Q: The target is the microcin J25-processing protein McjB C-terminal domain-containing protein, possibly just one domain of it: MSAQVTLDERALLPWWRRAVALCAVFAARLLVRLPPGRLRRVLTRVCRGARPAGAESAARAREAVVAVSLRCAGPYCLQRSVATALLCRLSGQWPDWCTGVRTEPFRAHAWVEAEGVPVGEDAAGLRGFRVLLRVSASGRRAG

The starting minibinder is: EDELEELLEYILLYLFNMLEKLEALKEKKGGSEEVDEIIEKLKERAKKLYEKYEEKKEEEEEEE

This is the structural model for those sequences.
Amino acid sequence: MSAQVTLDERALLPWWRRAVALCAVFAARLLVRLPPGRLRRVLTRVCRGARPAGAESAARAREAVVAVSLRCAGPYCLQRSVATALLCRLSGQWPDWCTGVRTEPFRAHAWVEAEGVPVGEDAAGLRGFRVLLRVSASGRRAG
Amino acid sequence: EDELEELLEYILLYLFNMLEKLEALKEKKGGSEEVDEIIEKLKERAKKLYEKYEEKKEEEEEEE
Repeated sequence: MSAQVTLDERALLPWWRRAVALCAVFAARLLVRLPPGRLRRVLTRVCRGARPAGAESAARAREAVVAVSLRCAGPYCLQRSVATALLCRLSGQWPDWCTGVRTEPFRAHAWVEAEGVPVGEDAAGLRGFRVLLRVSASGRRAG
Repeated sequence: EDELEELLEYILLYLFNMLEKLEALKEKKGGSEEVDEIIEKLKERAKKLYEKYEEKKEEEEEEE
């Protein structure tokens, strides 16, 4: 019986990846102070040239953001979604950045999608939401 | 124009987010009867605006 192997499997983020994730979290904190219209415009420009993110890549980015930021692990979904997208952008990718609302109860939420599927969200928790803003990679797949 | 529809989407997002916060604040502090009435009127209008937006989007999809 040995426990040394499990430590390596639990180390999801090397220190340099944690540093990069923190940069994305800080940039997202500044960006979410912008009015939503300006935020959408900035993200649209930032995603230019990026390829659509794969589900695993987007999930890893979201996990990195949550791992380095207690705010992003908690209720600050807007910062989490922006930081996730920015982190993907540093690898040349972009997930669909989404915001939406629901009426029962009245809620607003922000998340990312990859390959048509919300990343890191409970599917039942997104039931009834309508996407209002979506920023998708504008580049071609062959691009 | 597309900018006007874009602005409408932003308005819906702001309105729903503010209503969510107003509901939470009301539950914490309690409110006067007048404030509660205003919040309920806002919720009713927000729901109607959302439904009209949904109808418009469905019509656009059918016309395509």

A: Every structure and binding outcome here is a computed prediction, not a measurement.

Q: Does Y10D/E44A/E54K weaken or strengthen the binder's grip?

A: It strengthens the predicted grip, giving the best design so far. On the binder's first helix, Y10 lies against target P36, G37, R40 and L133; the smaller D10 keeps P36 and hydrogen-bonds to the G37 backbone. On the second helix, E54K gives up a salt bridge to target R130, and position 44 makes no steady contact. The hydrogen bond may help, but no mutation is isolated.

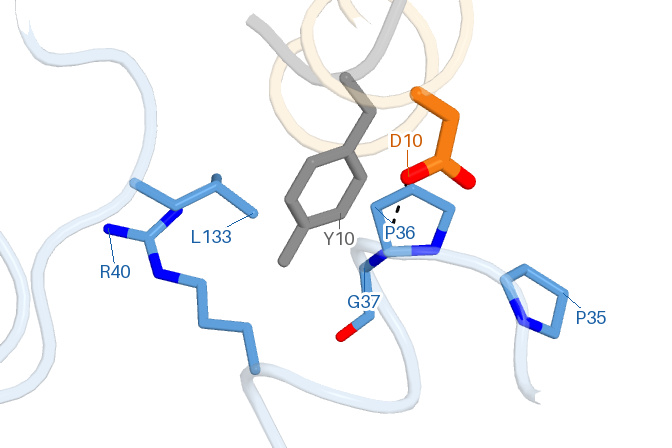
Y10D near target P36, G37 and R40, with the old side chain gray, the new one orange and target residues blue. Only one of the repeated predictions is pictured each time, with dashes for its possible hydrogen bonds; the text goes by what most predictions agree on, which may be fewer bonds.

Q: With D10K/Y50G swapped in, does the binder hold on any differently?

A: Yes, it is predicted to lose much of its hold, and cannot be placed reliably. D10K reverses the charge beside target G37, while Y50G removes a second-helix ring that covers target V101, T103 and R130. Either could be costly.

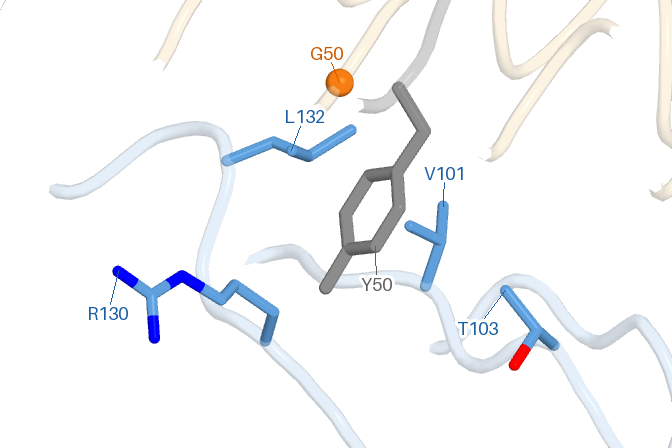
Y50G laid onto the earlier pose, beside target V101, T103 and R130.

Q: Does D10Y/L12F/A46G make it bind better?

A: No, predicted binding is far worse. The variant replaces the aspartate bonded to target G37, enlarges a first-helix side chain against target L132, and trims a second-helix alanine that grazes target F106. Its position is too uncertain for contacts to reveal the cause.

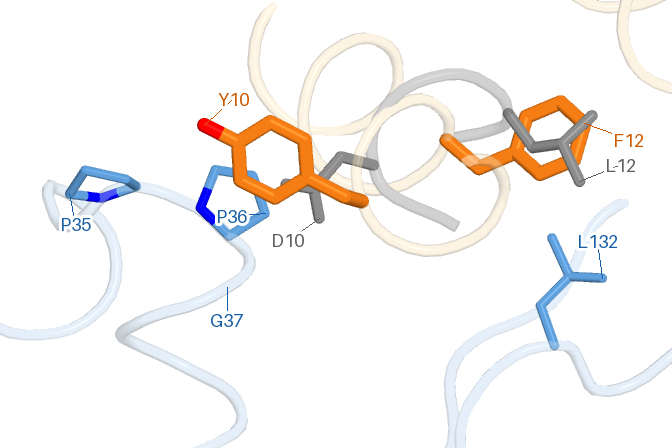
D10Y and L12F with target P36, G37 and L132.

Q: Does E6Q/L13H/E20Q/E64T disrupt association with the target?

A: Yes, modelled association is weaker, with no dependable arrangement. The glutamines cannot keep the salt bridges from binder E6 and E20 to target R41 and R107, and histidine brings polarity where binder L13 meets target P36, L132 and L133. These first-helix changes seem likelier causes than replacing the terminal E64, which only brushes target R141.

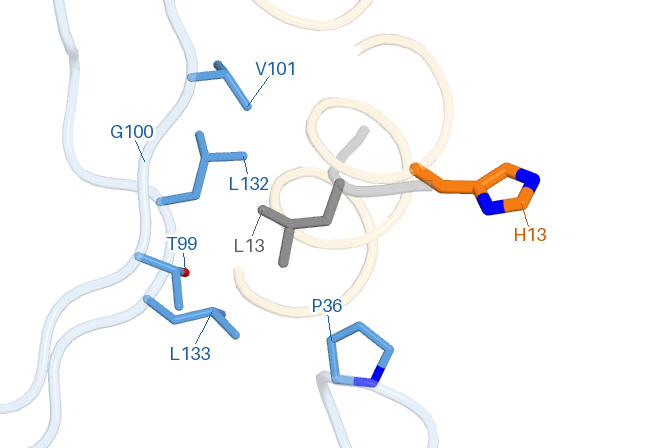
L13H laid onto the earlier pose, near target P36, L132 and L133.

Q: Is L13K/K43I/Y50Q/E58D a better binder than the best design so far?

A: No, it is predicted to be far poorer, and its placement is unresolved. L13K puts a charge into a hydrophobic contact, and Y50Q removes the ring over target V101 and T103, both plausible penalties. K43I alters a contact with target F106, while binder E58 has no steady partner to lose.

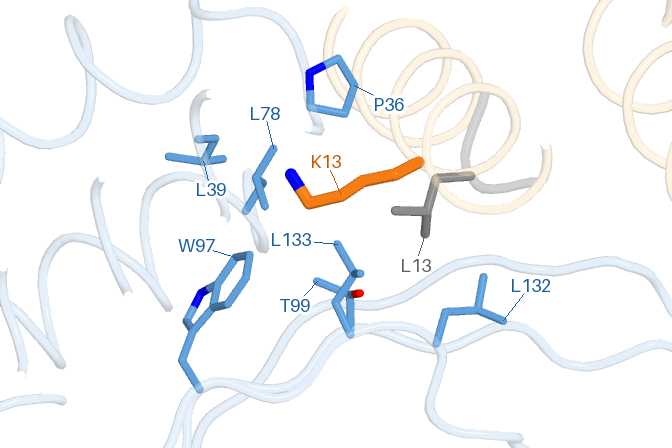
L13K among target P36, L78, W97 and L133.

Q: Does F16I/E63A loosen or tighten the grip?

A: It tightens the modelled grip, and both mutations carry forward. On the first helix, F16 lies against target V101, R102, T103, F106 and R107; I16 instead meets target T99, A108 and H109 as the binder shifts. Binder D10 trades its backbone hydrogen bond for a salt bridge to target R40, and binder L12 gains target T99 and G100. Binder L13 and L19 leave target L132 and F106, respectively. Since position 63 makes no steady contact, the more compact isoleucine probably allows this new seating.

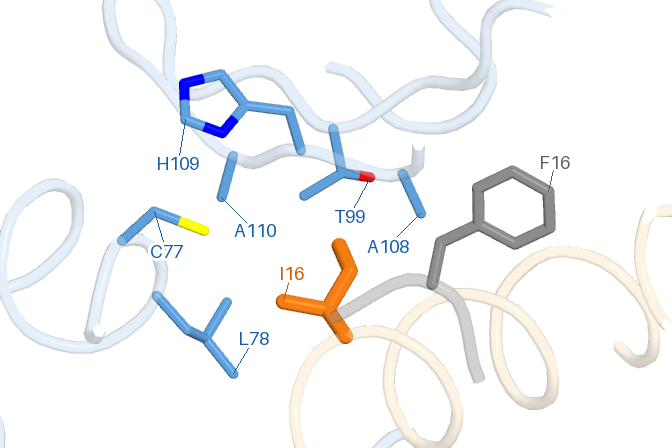
F16I with the old binder laid onto the new pose, near target T99, A108 and H109.

Q: Does swapping in E20D change the hold?

A: Yes, it is predicted to hold better and becomes the best design so far. In the shifted pose, binder E20 touches target Y76, C77 and L78 and hydrogen-bonds to the backbone of the last two. D20 keeps those bonds and the Y76 contact, while binder N17 gains target L78. The shorter side chain may draw the helix closer.

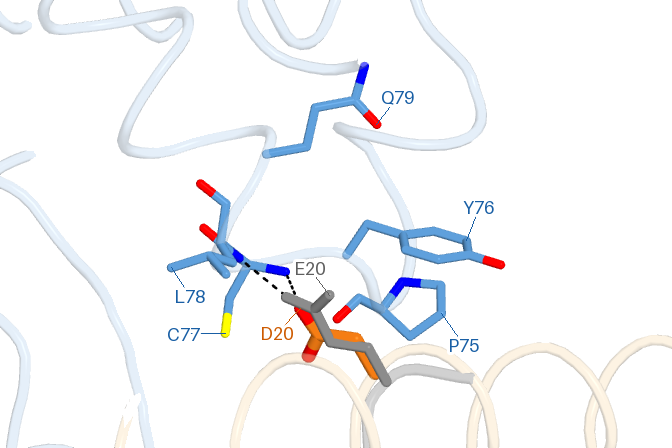
E20D beside target Y76, C77 and L78.

Q: Does L13Q improve binding?

A: No, computed binding falls sharply. Binder L13 nestles against target P36, W97 and L133. Glutamine instead touches target L39 and hydrogen-bonds to the backbone of L34 and G37, and binder D10 loses its bridge to target R40. The new bonds apparently cannot repay the lost hydrophobic contact and charge pairing.

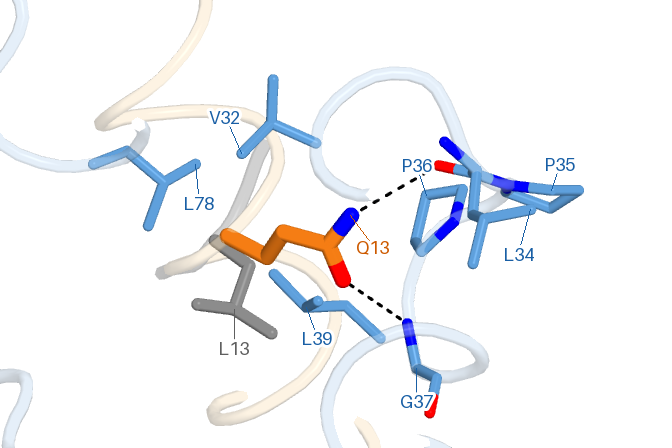
L13Q near target L34, P36, G37 and L39.

Q: Does L12F/A46G disrupt association?

A: No, predicted association is about the same, so the pair is not kept. Binder F12 retains target L132 and exchanges T99 and G100 for V101, while binder G46 nearly loses target F106. This casts suspicion on D10Y in the earlier variant containing this pair, though the pose has since shifted.

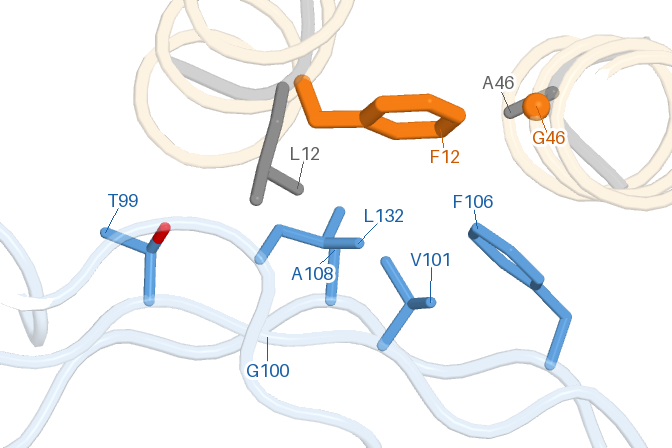
L12F and A46G with target V101, F106 and L132.

Q: Is E23S better than the best design so far?

A: No, they are predicted to be on par, and E23 stays. Either side chain at this first-helix position touches target P75, suggesting that the charge matters little.

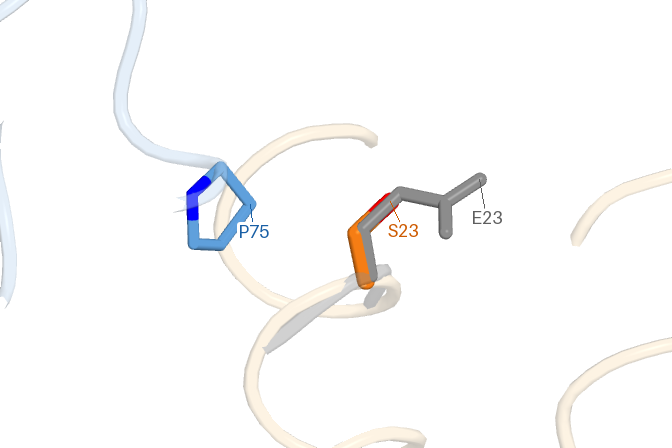
E23S beside target P75.

Q: Does D10G/L12Q/E23F weaken or strengthen the grip?

A: It greatly weakens the expected grip, leaving no trustworthy pose. D10G removes the carboxylate paired with target R40, L12Q makes the contact with target T99, G100 and L132 polar, and E23F adds bulk by target P75. Their effects cannot be separated.

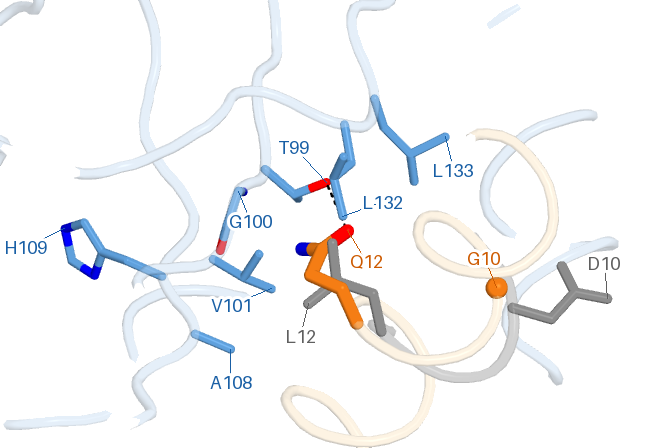
L12Q and D10G with target T99, G100 and L132.

Q: With Y14F/D20E, does the binder hold on differently?

A: Yes, its predicted hold is much weaker. On the first helix, F14 only skims target P36, where Y14 rests against it, and E20 still bonds to the backbone of target C77 and L78. The earlier E20D gain implicates the longer acid, but these contacts do not explain so large a drop.

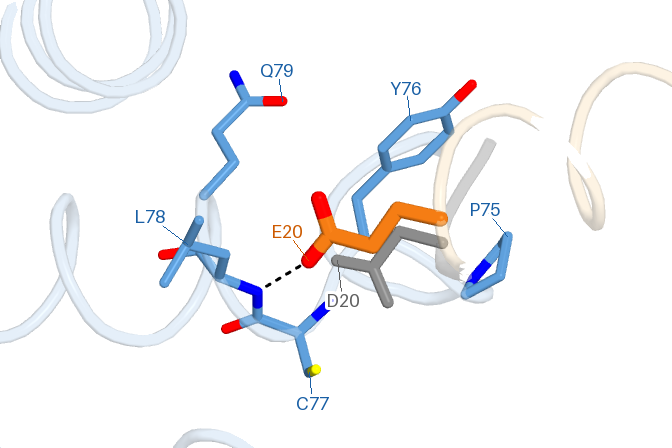
D20E beside target Y76, C77 and L78.

Q: Does L12F/L13I/L15I/E60Y make it bind better?

A: Yes, predicted binding goes up, and all four carry forward. Binder I13 adds target L78 to P36, W97 and L133; binder F12 leaves target T99 and G100 to span V101, F106 and L132; and binder I16 gains target A110. Meanwhile, L15I gives up target F106 and A108, binder E9 loses its bridge to target R40, and position 60 has no steady partner. Better hydrophobic fit is a reasonable inference, though no single mutation earns the credit.

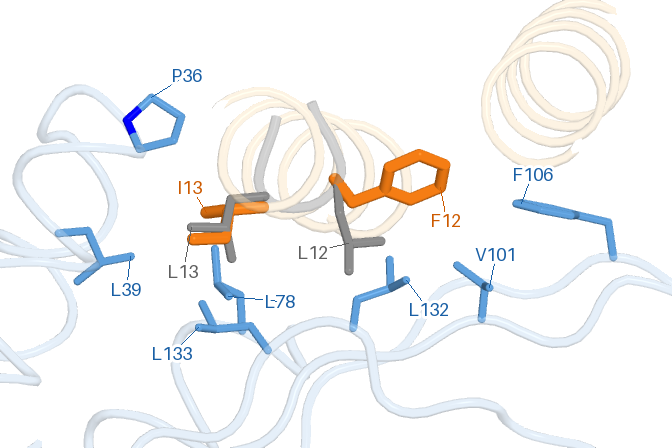
L13I and L12F among target P36, L78, V101, F106 and L132.

Q: Does D10F/A24L/K43M disrupt association?

A: Yes, severely in the prediction, which settles on no reliable arrangement. D10F removes the charge facing target R40, A24L may crowd target Y76, and K43M changes a second-helix contact with target F106. Any could contribute.

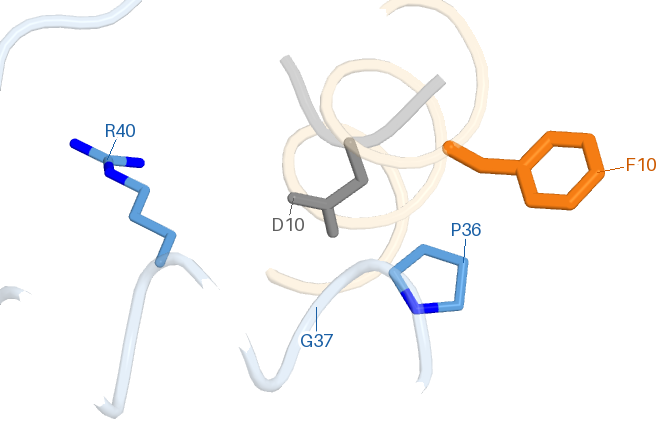
D10F near target P36, G37 and R40.

Q: Is L8Y/D10N/F12V/I16V a better binder than the best design so far?

A: No, it is computed to be much poorer. Binder Y8 makes fuller contact with target L132, but neutral N10 loses the bridge to target R40. Binder V12 exchanges target V101 and F106 for T99 and G100, and binder V16 loses target T99 and A110. Binder K47 also loses its bridge to target E104. Smaller hydrophobic side chains and lost charge pairs may both matter.

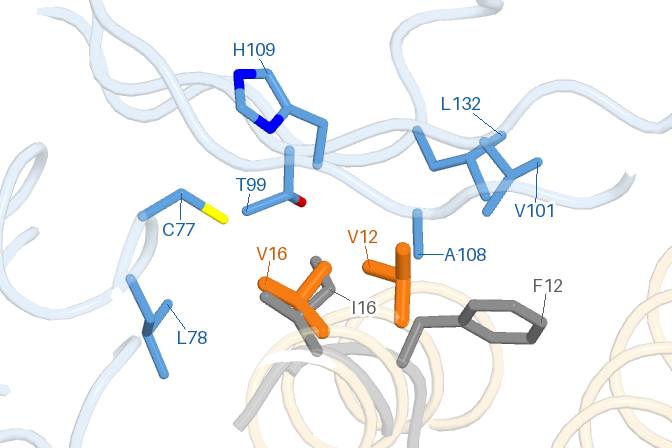
I16V and F12V with target L78, T99, V101 and A108.

Q: Does L8V/E9S/D10E/D20W strengthen or weaken the grip?

A: It weakens the predicted grip greatly. Binder W20 touches only target P75, forfeiting the backbone bonds to C77 and L78, a plausible but unisolated cause. E9S trades a bridge to target R141 for a backbone bond to target L132. Binder E10 still pairs with target R40, and binder V8 makes no steady contact.

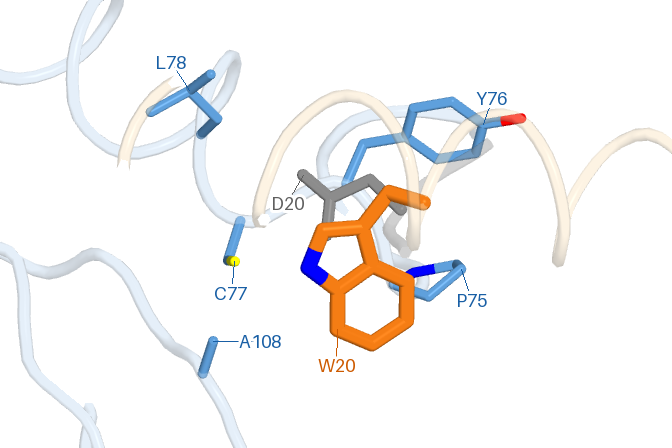
D20W near target P75, C77 and L78.

Q: Does Y14M change how the binder holds on?

A: Not really; the modelled hold is much as before, so Y14 stays. Both side chains only graze target P36, which suggests a peripheral position.

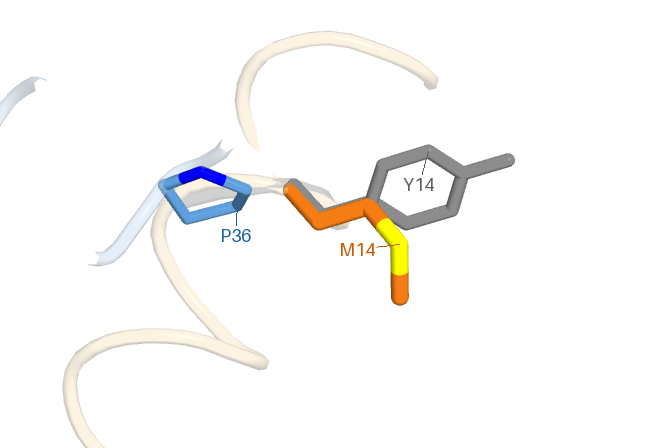
Y14M beside target P36.

Q: Does Y50R increase binding?

A: No, predicted binding is far worse, and the binder's placement becomes uncertain. Binder Y50 covers target V101, T103 and L132. A flexible, charged arginine probably suits that largely nonpolar patch less well than a flat ring.

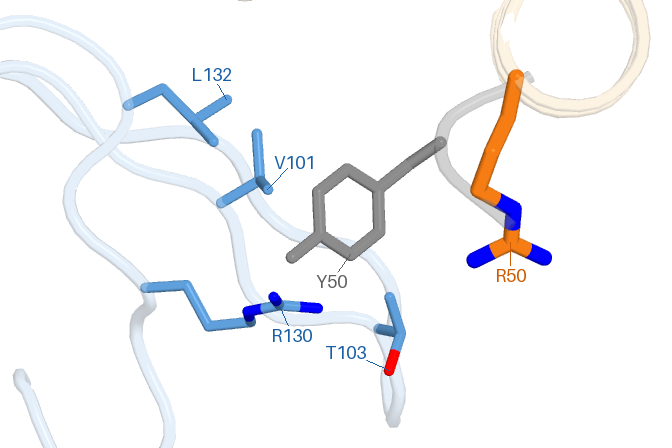
Y50R near target V101, T103, R130 and L132.

Q: Does A46G alone disrupt association?

A: No, predicted association is essentially unaffected, and A46 stays. Glycine loses most of the contact with target F106, so the alanine methyl appears to contribute little.

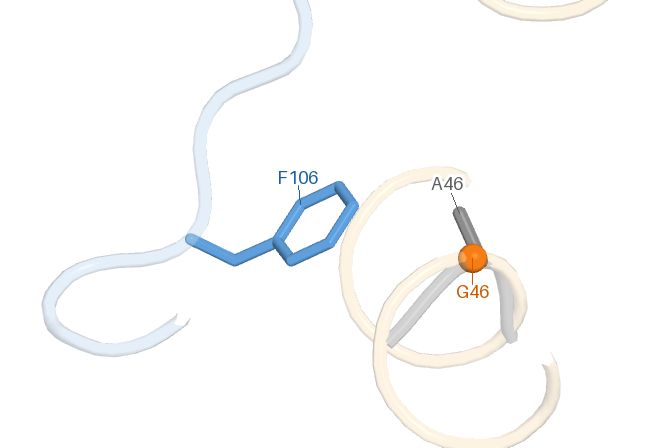
A46G beside target F106.

Q: Which design is best overall?

A: The one carrying Y10D/L12F/L13I/L15I/F16I/E20D/E44A/E54K/E60Y/E63A, which is predicted to bind far better than the start and has a confidently modelled interface: EDELEELLEDIFIYIINMLDKLEALKEKKGGSEEVDEIIEKLKARAKKLYEKYKEKKEEYEEAE

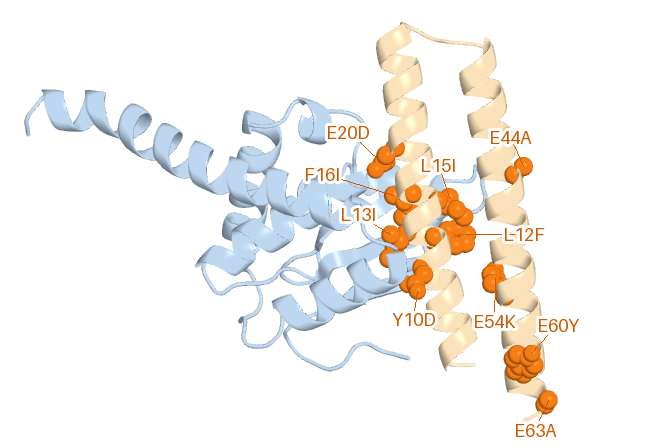
The final complex, with the target pale blue, the binder pale orange and side chains that differ from the start as orange spheres.

Q: What does this target want from a binder?

A: The predictions favor a first helix with a hydrophobic center flanked by short acids. Binder I13 fits against target P36, L78, W97 and L133, and binder I16 against target L78, T99, A108, H109 and A110. Binder position 12 takes phenylalanine or leucine beside target L132. On one flank, binder D10 pairs with target R40; on the other, binder D20 bonds to the backbone of target C77 and L78.

On the second helix, they favor keeping the aromatic Y50 over target V101, T103 and L132. Binder E6, E9 and K47 add modelled salt bridges to target R40, R141 and E104, respectively, though their separate worth is unknown. Y14M, E23S and A46G make little difference.

The predictions argue most directly against glutamine at binder position 13, arginine at 50 and the longer glutamate at 20. Replacing D10, putting valine or glutamine at 12, phenylalanine or valine at 16, or tryptophan at 20 also looks unfavorable, but that evidence comes only from combined mutations.